# Editing a nanobody against a bacterial toxin

The starting design is a 126-residue nanobody modelled against a bacterial toxin.

Target: MDYYKWNKEKNERLKTERGISFEQLTMHVERGDLLDIVTHSNQSKYPNQQVLVVEINNYVYLVPFIENENGKFLKTIIPSRKATRNYLGGKNGKNDTR

Starting design: QVQLVESGGGLVQAGGSLRLSCAASGRIDDLYAIGWFRQAQGKEREFVATIALFDGDTYYTNSVKGRFTISRDDATNTVYLQMNSLKPEDTAIYYCAAILLGKGDYGSDESRYSYWGQGTQVTVSS

Backbone model:
Amino acid sequence: MDYYKWNKEKNERLKTERGISFEQLTMHVERGDLLDIVTHSNQSKYPNQQVLVVEINNYVYLVPFIENENGKFLKTIIPSRKATRNYLGGKNGKNDTR
Amino acid sequence: QVQLVESGGGLVQAGGSLRLSCAASGRIDDLYAIGWFRQAQGKEREFVATIALFDGDTYYTNSVKGRFTISRDDATNTVYLQMNSLKPEDTAIYYCAAILLGKGDYGSDESRYSYWGQGTQVTVSS
Repeated sequence: MDYYKWNKEKNERLKTERGISFEQLTMHVERGDLLDIVTHSNQSKYPNQQVLVVEINNYVYLVPFIENENGKFLKTIIPSRKATRNYLGGKNGKNDTR
Repeated sequence: QVQLVESGGGLVQAGGSLRLSCAASGRIDDLYAIGWFRQAQGKEREFVATIALFDGDTYYTNSVKGRFTISRDDATNTVYLQMNSLKPEDTAIYYCAAILLGKGDYGSDESRYSYWGQGTQVTVSS
């Protein structure tokens, strides 16, 4: 059973500034659009963080999170041209709204 | 707000090397990528290289591939441009610039870059 949590103010900034939200992200995860879970590349600055690799509308987003006994705390949502290329073969290589 | 400060420019002989630094401060969590542009006297500003800050993806203009390397240090929020095998035609003012998350792709389109440094002069003598 996966529980997702996030900072409410961060989520509002994502909505207003980027047109995306943690609710939208988690809906895609629950629909089977979670492609992978990987270790955060910057372990010196972000120890013990992992990253959800999620497809939304033929583009890949990276979602760093911390996991504890209460579930996954999502930190932010980052579009990734590199991950889109690597996981989807570059089928949609532009992020016009991210 | 984001501030970018370049350093490392100077005079160097052809065939030599320089490393430029671009230190970022302020709301750096809002940044998608940092890149370098350059402007030679009498010419339009042109793209050199860019790096995506989360996953390290890089992109270079053709004339610098194999000679220049862009990299980052997340601990200090600094992006570097290592310039090797320098040629007189690399002489220019070099600017670092940043793209915000949500403002589109990183790459050669300078209109996508919202923040710019003041520039640092690189002069390559023959």

Numbering is sequential along each chain, not by an antibody scheme. In CDR2, binder F54 rests on the target's H40, V51, L62, P64 and I78, while D55 and D57 meet target S80, K82 and R85. CDR1 lies by target R13 and P79, and CDR3 reaches R18, R81 and R98.

All structures and binding effects here are computed, and only experiments could confirm them. Edits always name binder residues.

## G104->D

Problem: G104 grazes target R98. Is weaker binding predicted with G104->D?

Solution: Yes, much weaker binding is predicted. D104 finds no lasting partner. A charge may be awkward at this spot in CDR3, though the contacts do not show why.

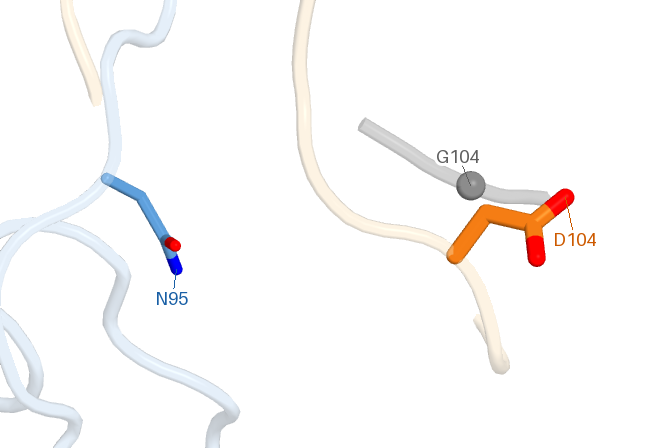
G104->D near target N95, with the old side chain gray, the new one orange and target residues blue. Each close-up shows one of several predicted models, with close polar atoms joined by dashes; the text goes by what most predictions agree on, which may be fewer bonds.

## Y32->E + D57->W

Problem: Y32 lies against target P79, and D57 against K82 with a salt bridge to R85. Up, down or flat: how does this pair affect predicted binding?

Solution: Down, sharply. The nanobody sits differently, with E32 pairing with target K75 and W57 against E9, K10 and R13. Removing both a ring contact and a salt bridge probably undermines the original pose.

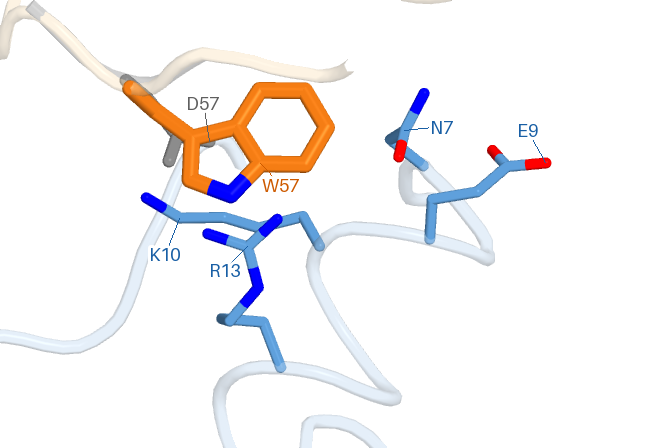
D57->W by target N7, E9, K10 and R13, with the old binder laid onto the new pose.

## G102->Q + E110->Y

Problem: G102 makes a backbone-to-backbone hydrogen bond with target R98, and E110 has no stable contact. Should I expect these edits to boost binding?

Solution: No, expect a steep decline. Q102 only brushes target E17 and R18, and Y110 finds no partner. The lost backbone bond may matter, but either edit could be responsible.

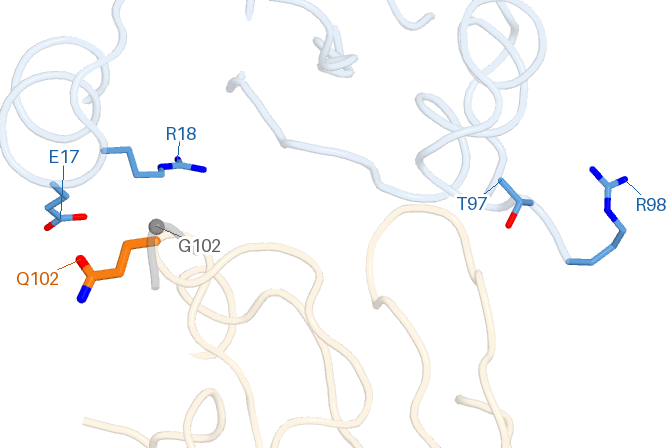
G102->Q with target E17, R18, T97 and R98.

## L31->D

Problem: L31 makes no lasting contact with the target. Is the L31->D variant predicted to retain less affinity than the starting design?

Solution: No, it is predicted to hold more, and it becomes the working design. The pose shifts, and D31 forms salt bridges with target K10 and R18 and hydrogen bonds with R18 and T76. Binder D57 also gains a bridge to target R81. An acid likely suits this positive patch as leucine cannot.

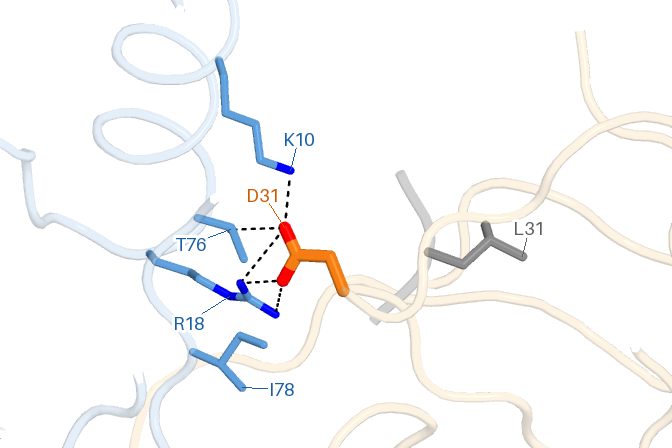
L31->D among target K10, R18, T76 and I78, with the old binder laid onto the new pose.

## G104->N

Problem: The backbone of G104 now hydrogen-bonds to target Y59. Is binding predicted to be better with G104->N?

Solution: No, about the same, so the edit is not kept. N104 preserves the bond and leans on target Y59. A neutral side chain seems to fit in this pose without adding much.

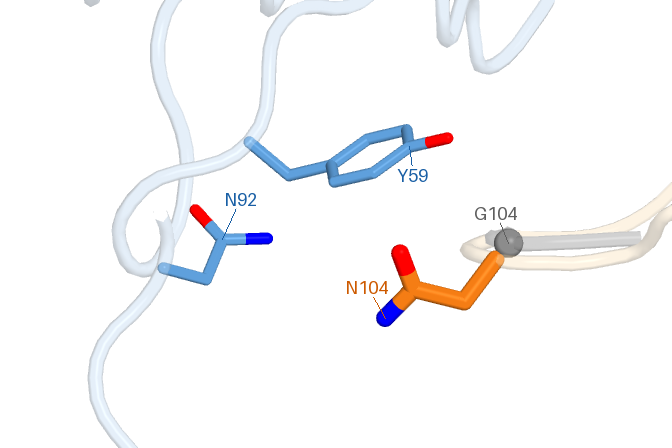
G104->N beside target Y59 and N92.

## G102->Q

Problem: In the working design, G102 just skims target P79. Is weaker binding expected with G102->Q alone?

Solution: No, comparable binding is expected, and the working design stands. Q102 hydrogen-bonds to the backbone of target E17. Glutamine is tolerated here, so the earlier decline may reflect E110->Y or the earlier pose.

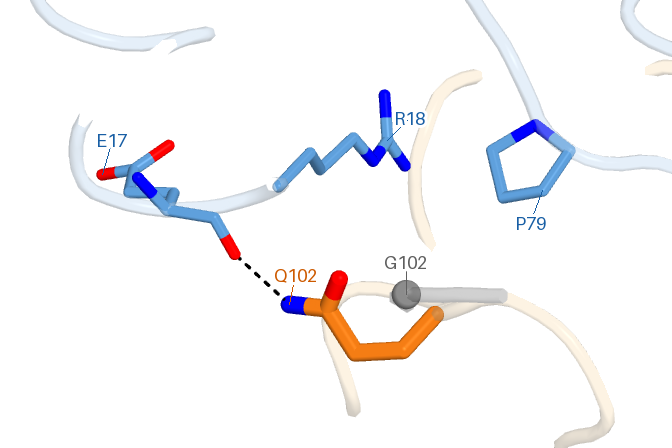
G102->Q with target E17, R18 and P79.

## D55->H

Problem: D55 hydrogen-bonds to target S80 and, through its backbone, to K82. Up, down or flat: what is predicted for D55->H?

Solution: Down, by a wide margin. H55 touches only target L62, and binder D57 loses its salt bridges to R81 and R85. Aspartate probably holds this stretch of CDR2 in place against the basic helix.

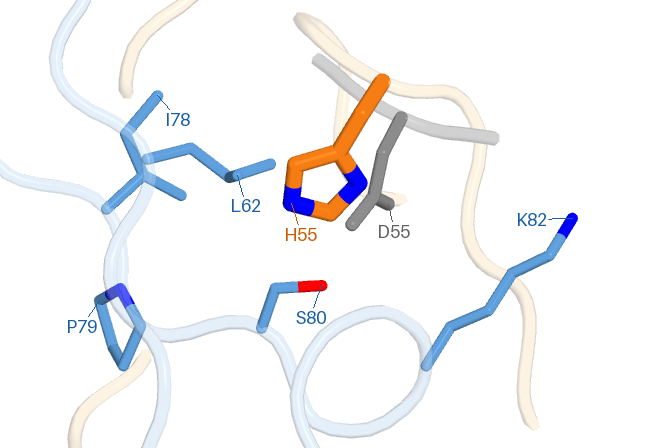
D55->H among target L62, I78, P79, S80 and K82.

## F54->L + G102->Q

Problem: F54 covers target H40, V51, L62, P64 and I78, while G102 skims P79. Should I expect a boost from this pair?

Solution: Yes, a boost is predicted, and both edits enter the working design. L54 gives up target V51 but gains a backbone bond to S41, and Q102 again bonds to E17. Binder D30 and R72 gain hydrogen bonds to target H40 and S41, respectively. Since G102->Q alone changes little, the smaller leucine likely helps, perhaps by letting its neighbours settle closer.

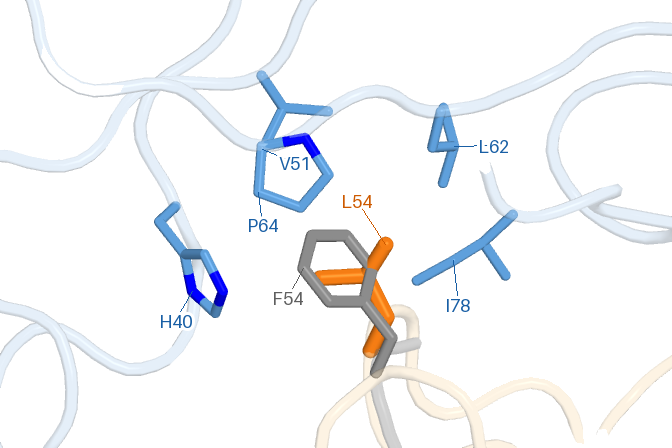
F54->L against target H40, V51, L62, P64 and I78.

## Y59->F + L101->I + S108->T

Problem: Binder Y59 grazes target R81, L101 has a backbone bond to R18, and S108 has no regular partner. Is this variant predicted to retain less affinity?

Solution: No, it is expected to hold more, and all three edits are carried forward. F59 rests on target R98, I101 keeps the backbone bond and adds packing on I78 and P79, and T108 still makes no steady contact. Better packing is a plausible cause, though no single edit can be credited.

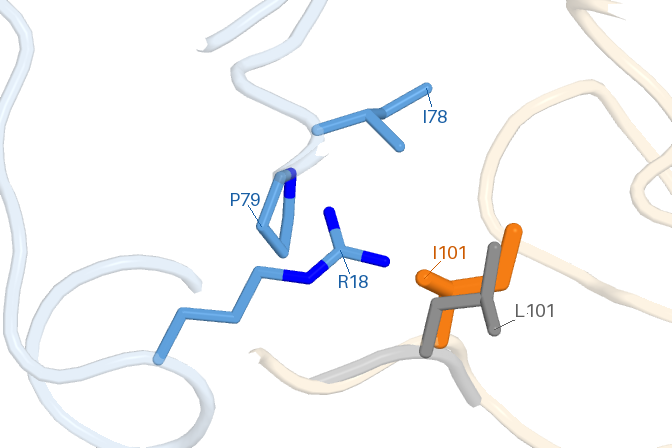
L101->I with target R18, I78 and P79.

## D30->S + I101->V + Y106->N

Problem: D30 meets target H40 and Y46, I101 meets R18, I78 and P79, and Y106 spreads across R81, N95, D96 and R98. Is binding predicted to improve with these edits?

Solution: No, it stays about the same, and none is kept. V101 preserves isoleucine's contacts, S30 only brushes target Y46 and I78, and N106 hydrogen-bonds to R81. The contacts lost at 30 and 106 may be dispensable, or offset by the new bonds.

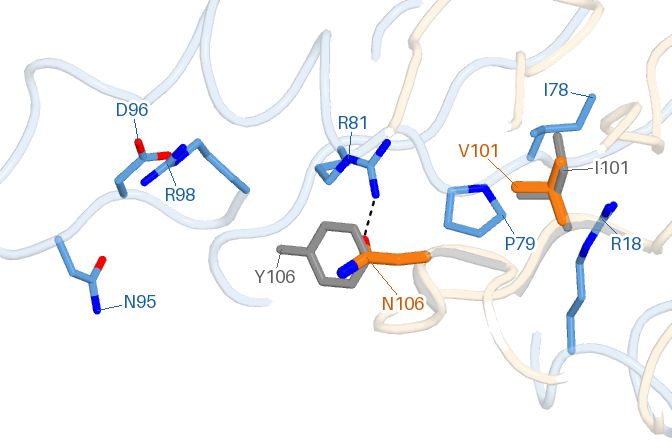
I101->V and Y106->N with target R18, I78, P79, R81, N95, D96 and R98.

## L54->F + Q102->E

Problem: L54 sits on target H40, L62, P64 and I78, and Q102 bonds to the backbone of E17. Is weaker binding predicted with this pair?

Solution: Yes, weaker binding is predicted. F54 regains target V51, but binder D30 and R72 lose their bonds to H40 and S41. E102 makes only glancing contacts, lacking the amide that can donate a bond to E17. Either edit could contribute.

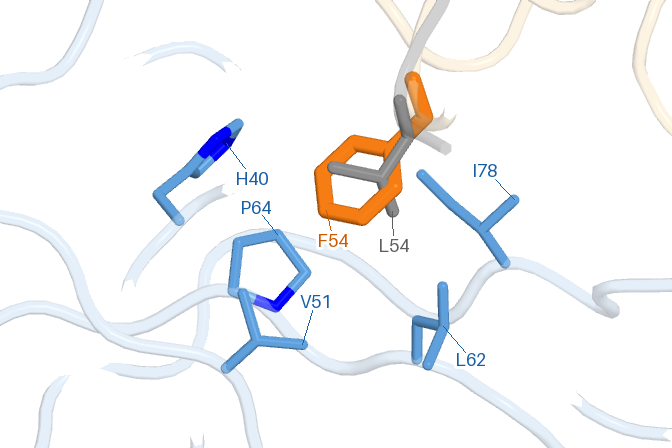
L54->F against target H40, V51, L62, P64 and I78.

## D55->P + Y106->H

Problem: D55 bonds to target S80 and K82, and Y106 contacts R81, N95, D96 and R98. Up, down or flat: where does predicted binding go?

Solution: Far down. P55 keeps only target L62, H106 keeps only R81, and binder D57 again loses both salt bridges. The resemblance to D55->H points toward position 55, though it is not isolated here.

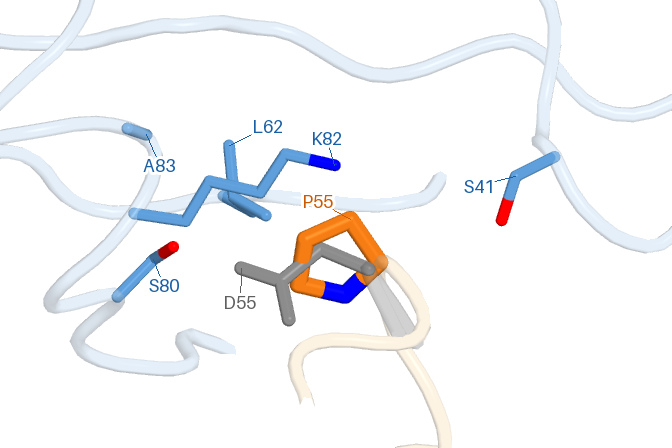
D55->P with target S41, L62, S80, K82 and A83.

## L54->Q + D55->S

Problem: L54 occupies the target's largely nonpolar patch around L62, P64 and I78, with D55 bonded to S80 and K82 next door. Should I expect a boost from these edits?

Solution: No, expect a large decline. The pose shifts, Q54 bonds to target H40 but leaves L62, and S55 bonds to S41 instead of its former partners. Binder D57's bridges vanish once more. The new polar contacts apparently cannot replace that network.

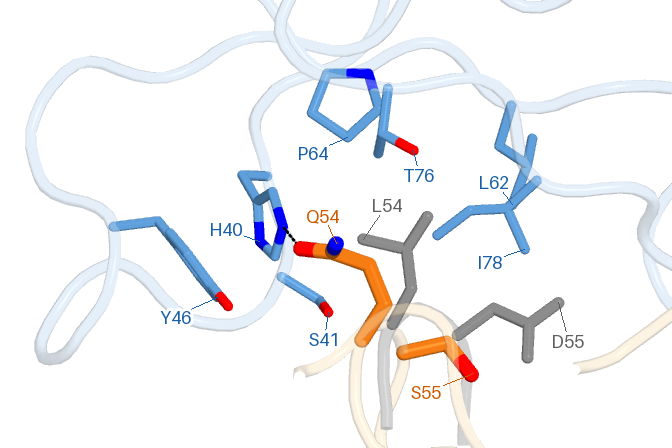
L54->Q and D55->S with target H40, S41, Y46, L62, P64, T76 and I78.

## D30->E + D31->F + D57->E

Problem: D30 touches target H40 and Y46, D31 bridges K10 and R18, and D57 bridges R81 and R85. Is this variant predicted to retain less affinity?

Solution: Yes, far less is predicted. No reliable pose emerges, so new contacts cannot be read. Losing the charge at 31 is a reasonable suspect, but the longer acids could also hurt.

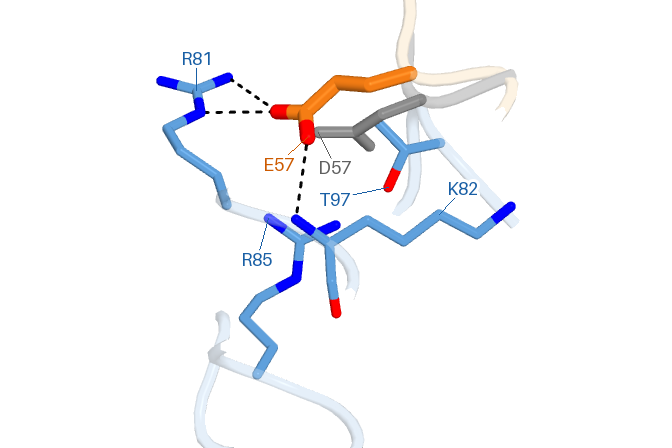
D57->E near target R81, K82, R85 and T97.

## D31->A + F59->W

Problem: D31 engages target K10, R18 and T76, and F59 rests on R98. Is binding predicted to be better with this pair?

Solution: No, much worse, and the binder's placement is again uncertain. Alanine cannot form salt bridges, which may explain the drop, although the bulkier tryptophan is not tested separately.

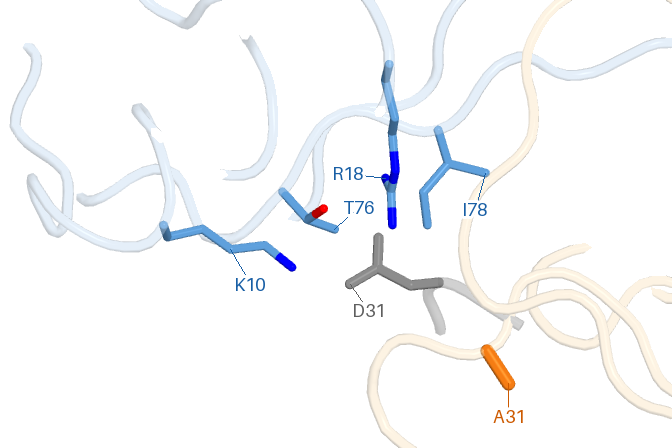
D31->A near target K10, R18, T76 and I78.

## D31->L + L54->F + F59->Y

Problem: D31 pairs with target K10 and R18, L54 covers the L62 patch, and F59 touches R98. Is weaker binding expected with the starting residues restored here?

Solution: Yes, much weaker binding is expected. The pose shifts, and although F54 stays on the patch, binder L31 and Y59 have no lasting contacts. Binder R27 ends up near target R13, and D30 near E17, both like-charge pairings. Losing the anchor at 31 probably contributes.

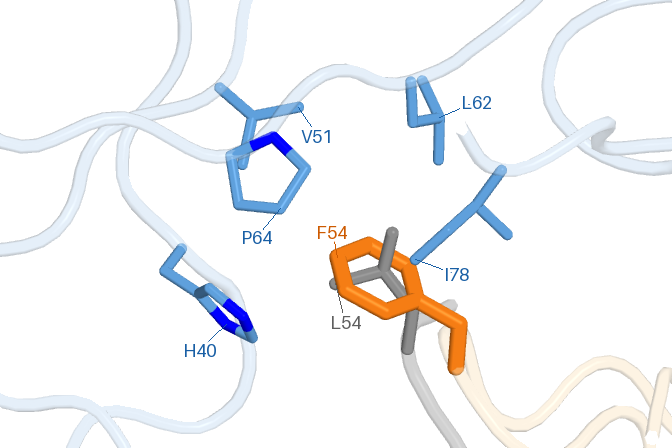
L54->F with target H40, V51, L62, P64 and I78.

## D31->E + L54->F + I101->L

Problem: D31 bridges target K10 and R18, L54 has a backbone bond to S41, and I101 lies on I78 and P79. Up, down or flat: what is the predicted effect?

Solution: Down. E31 keeps both salt bridges, but F54 lacks the S41 bond and L101 only grazes target R18 and P79. The retained charge may be why this decline is milder than in the other designs that replace D31.

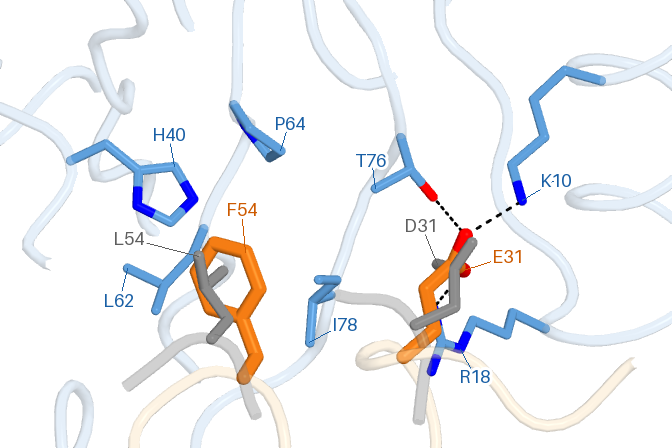
L54->F and D31->E with target K10, R18, H40, L62, P64, T76 and I78.

## What this target wants from a binder

The best design carries L31->D + F54->L + Y59->F + L101->I + G102->Q + S108->T. It has a confidently modelled interface and is predicted to bind far better than the start.

Final design: QVQLVESGGGLVQAGGSLRLSCAASGRIDDDYAIGWFRQAQGKEREFVATIALLDGDTFYTNSVKGRFTISRDDATNTVYLQMNSLKPEDTAIYYCAAILIQKGDYGTDESRYSYWGQGTQVTVSS

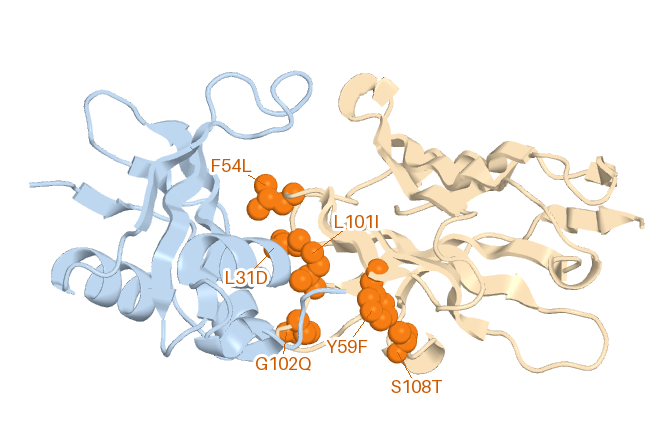
The final complex, with the target pale blue, the binder pale orange and side chains that differ from the start as orange spheres.

The predictions favor acids facing the target's basic patches: binder D31 at K10 and R18, and D57 at R81 and R85. They also favor aspartate at 55, which bonds to target S80 and K82. Every design that replaces it loses the salt bridges of D57.

Between these patches, the predictions favor compact nonpolar side chains: leucine at binder 54 against target L62, P64 and I78, and isoleucine or valine at 101 against I78 and P79. Binder F59 and Q102 add contacts whose separate value is unproven, while positions 30 and 106 appear more forgiving.

The predictions argue against removing the charge at 31, replacing D55 or returning to phenylalanine at 54. Acids are not welcome everywhere, either: designs that place one at binder 32, 102 or 104 are all predicted to bind less well.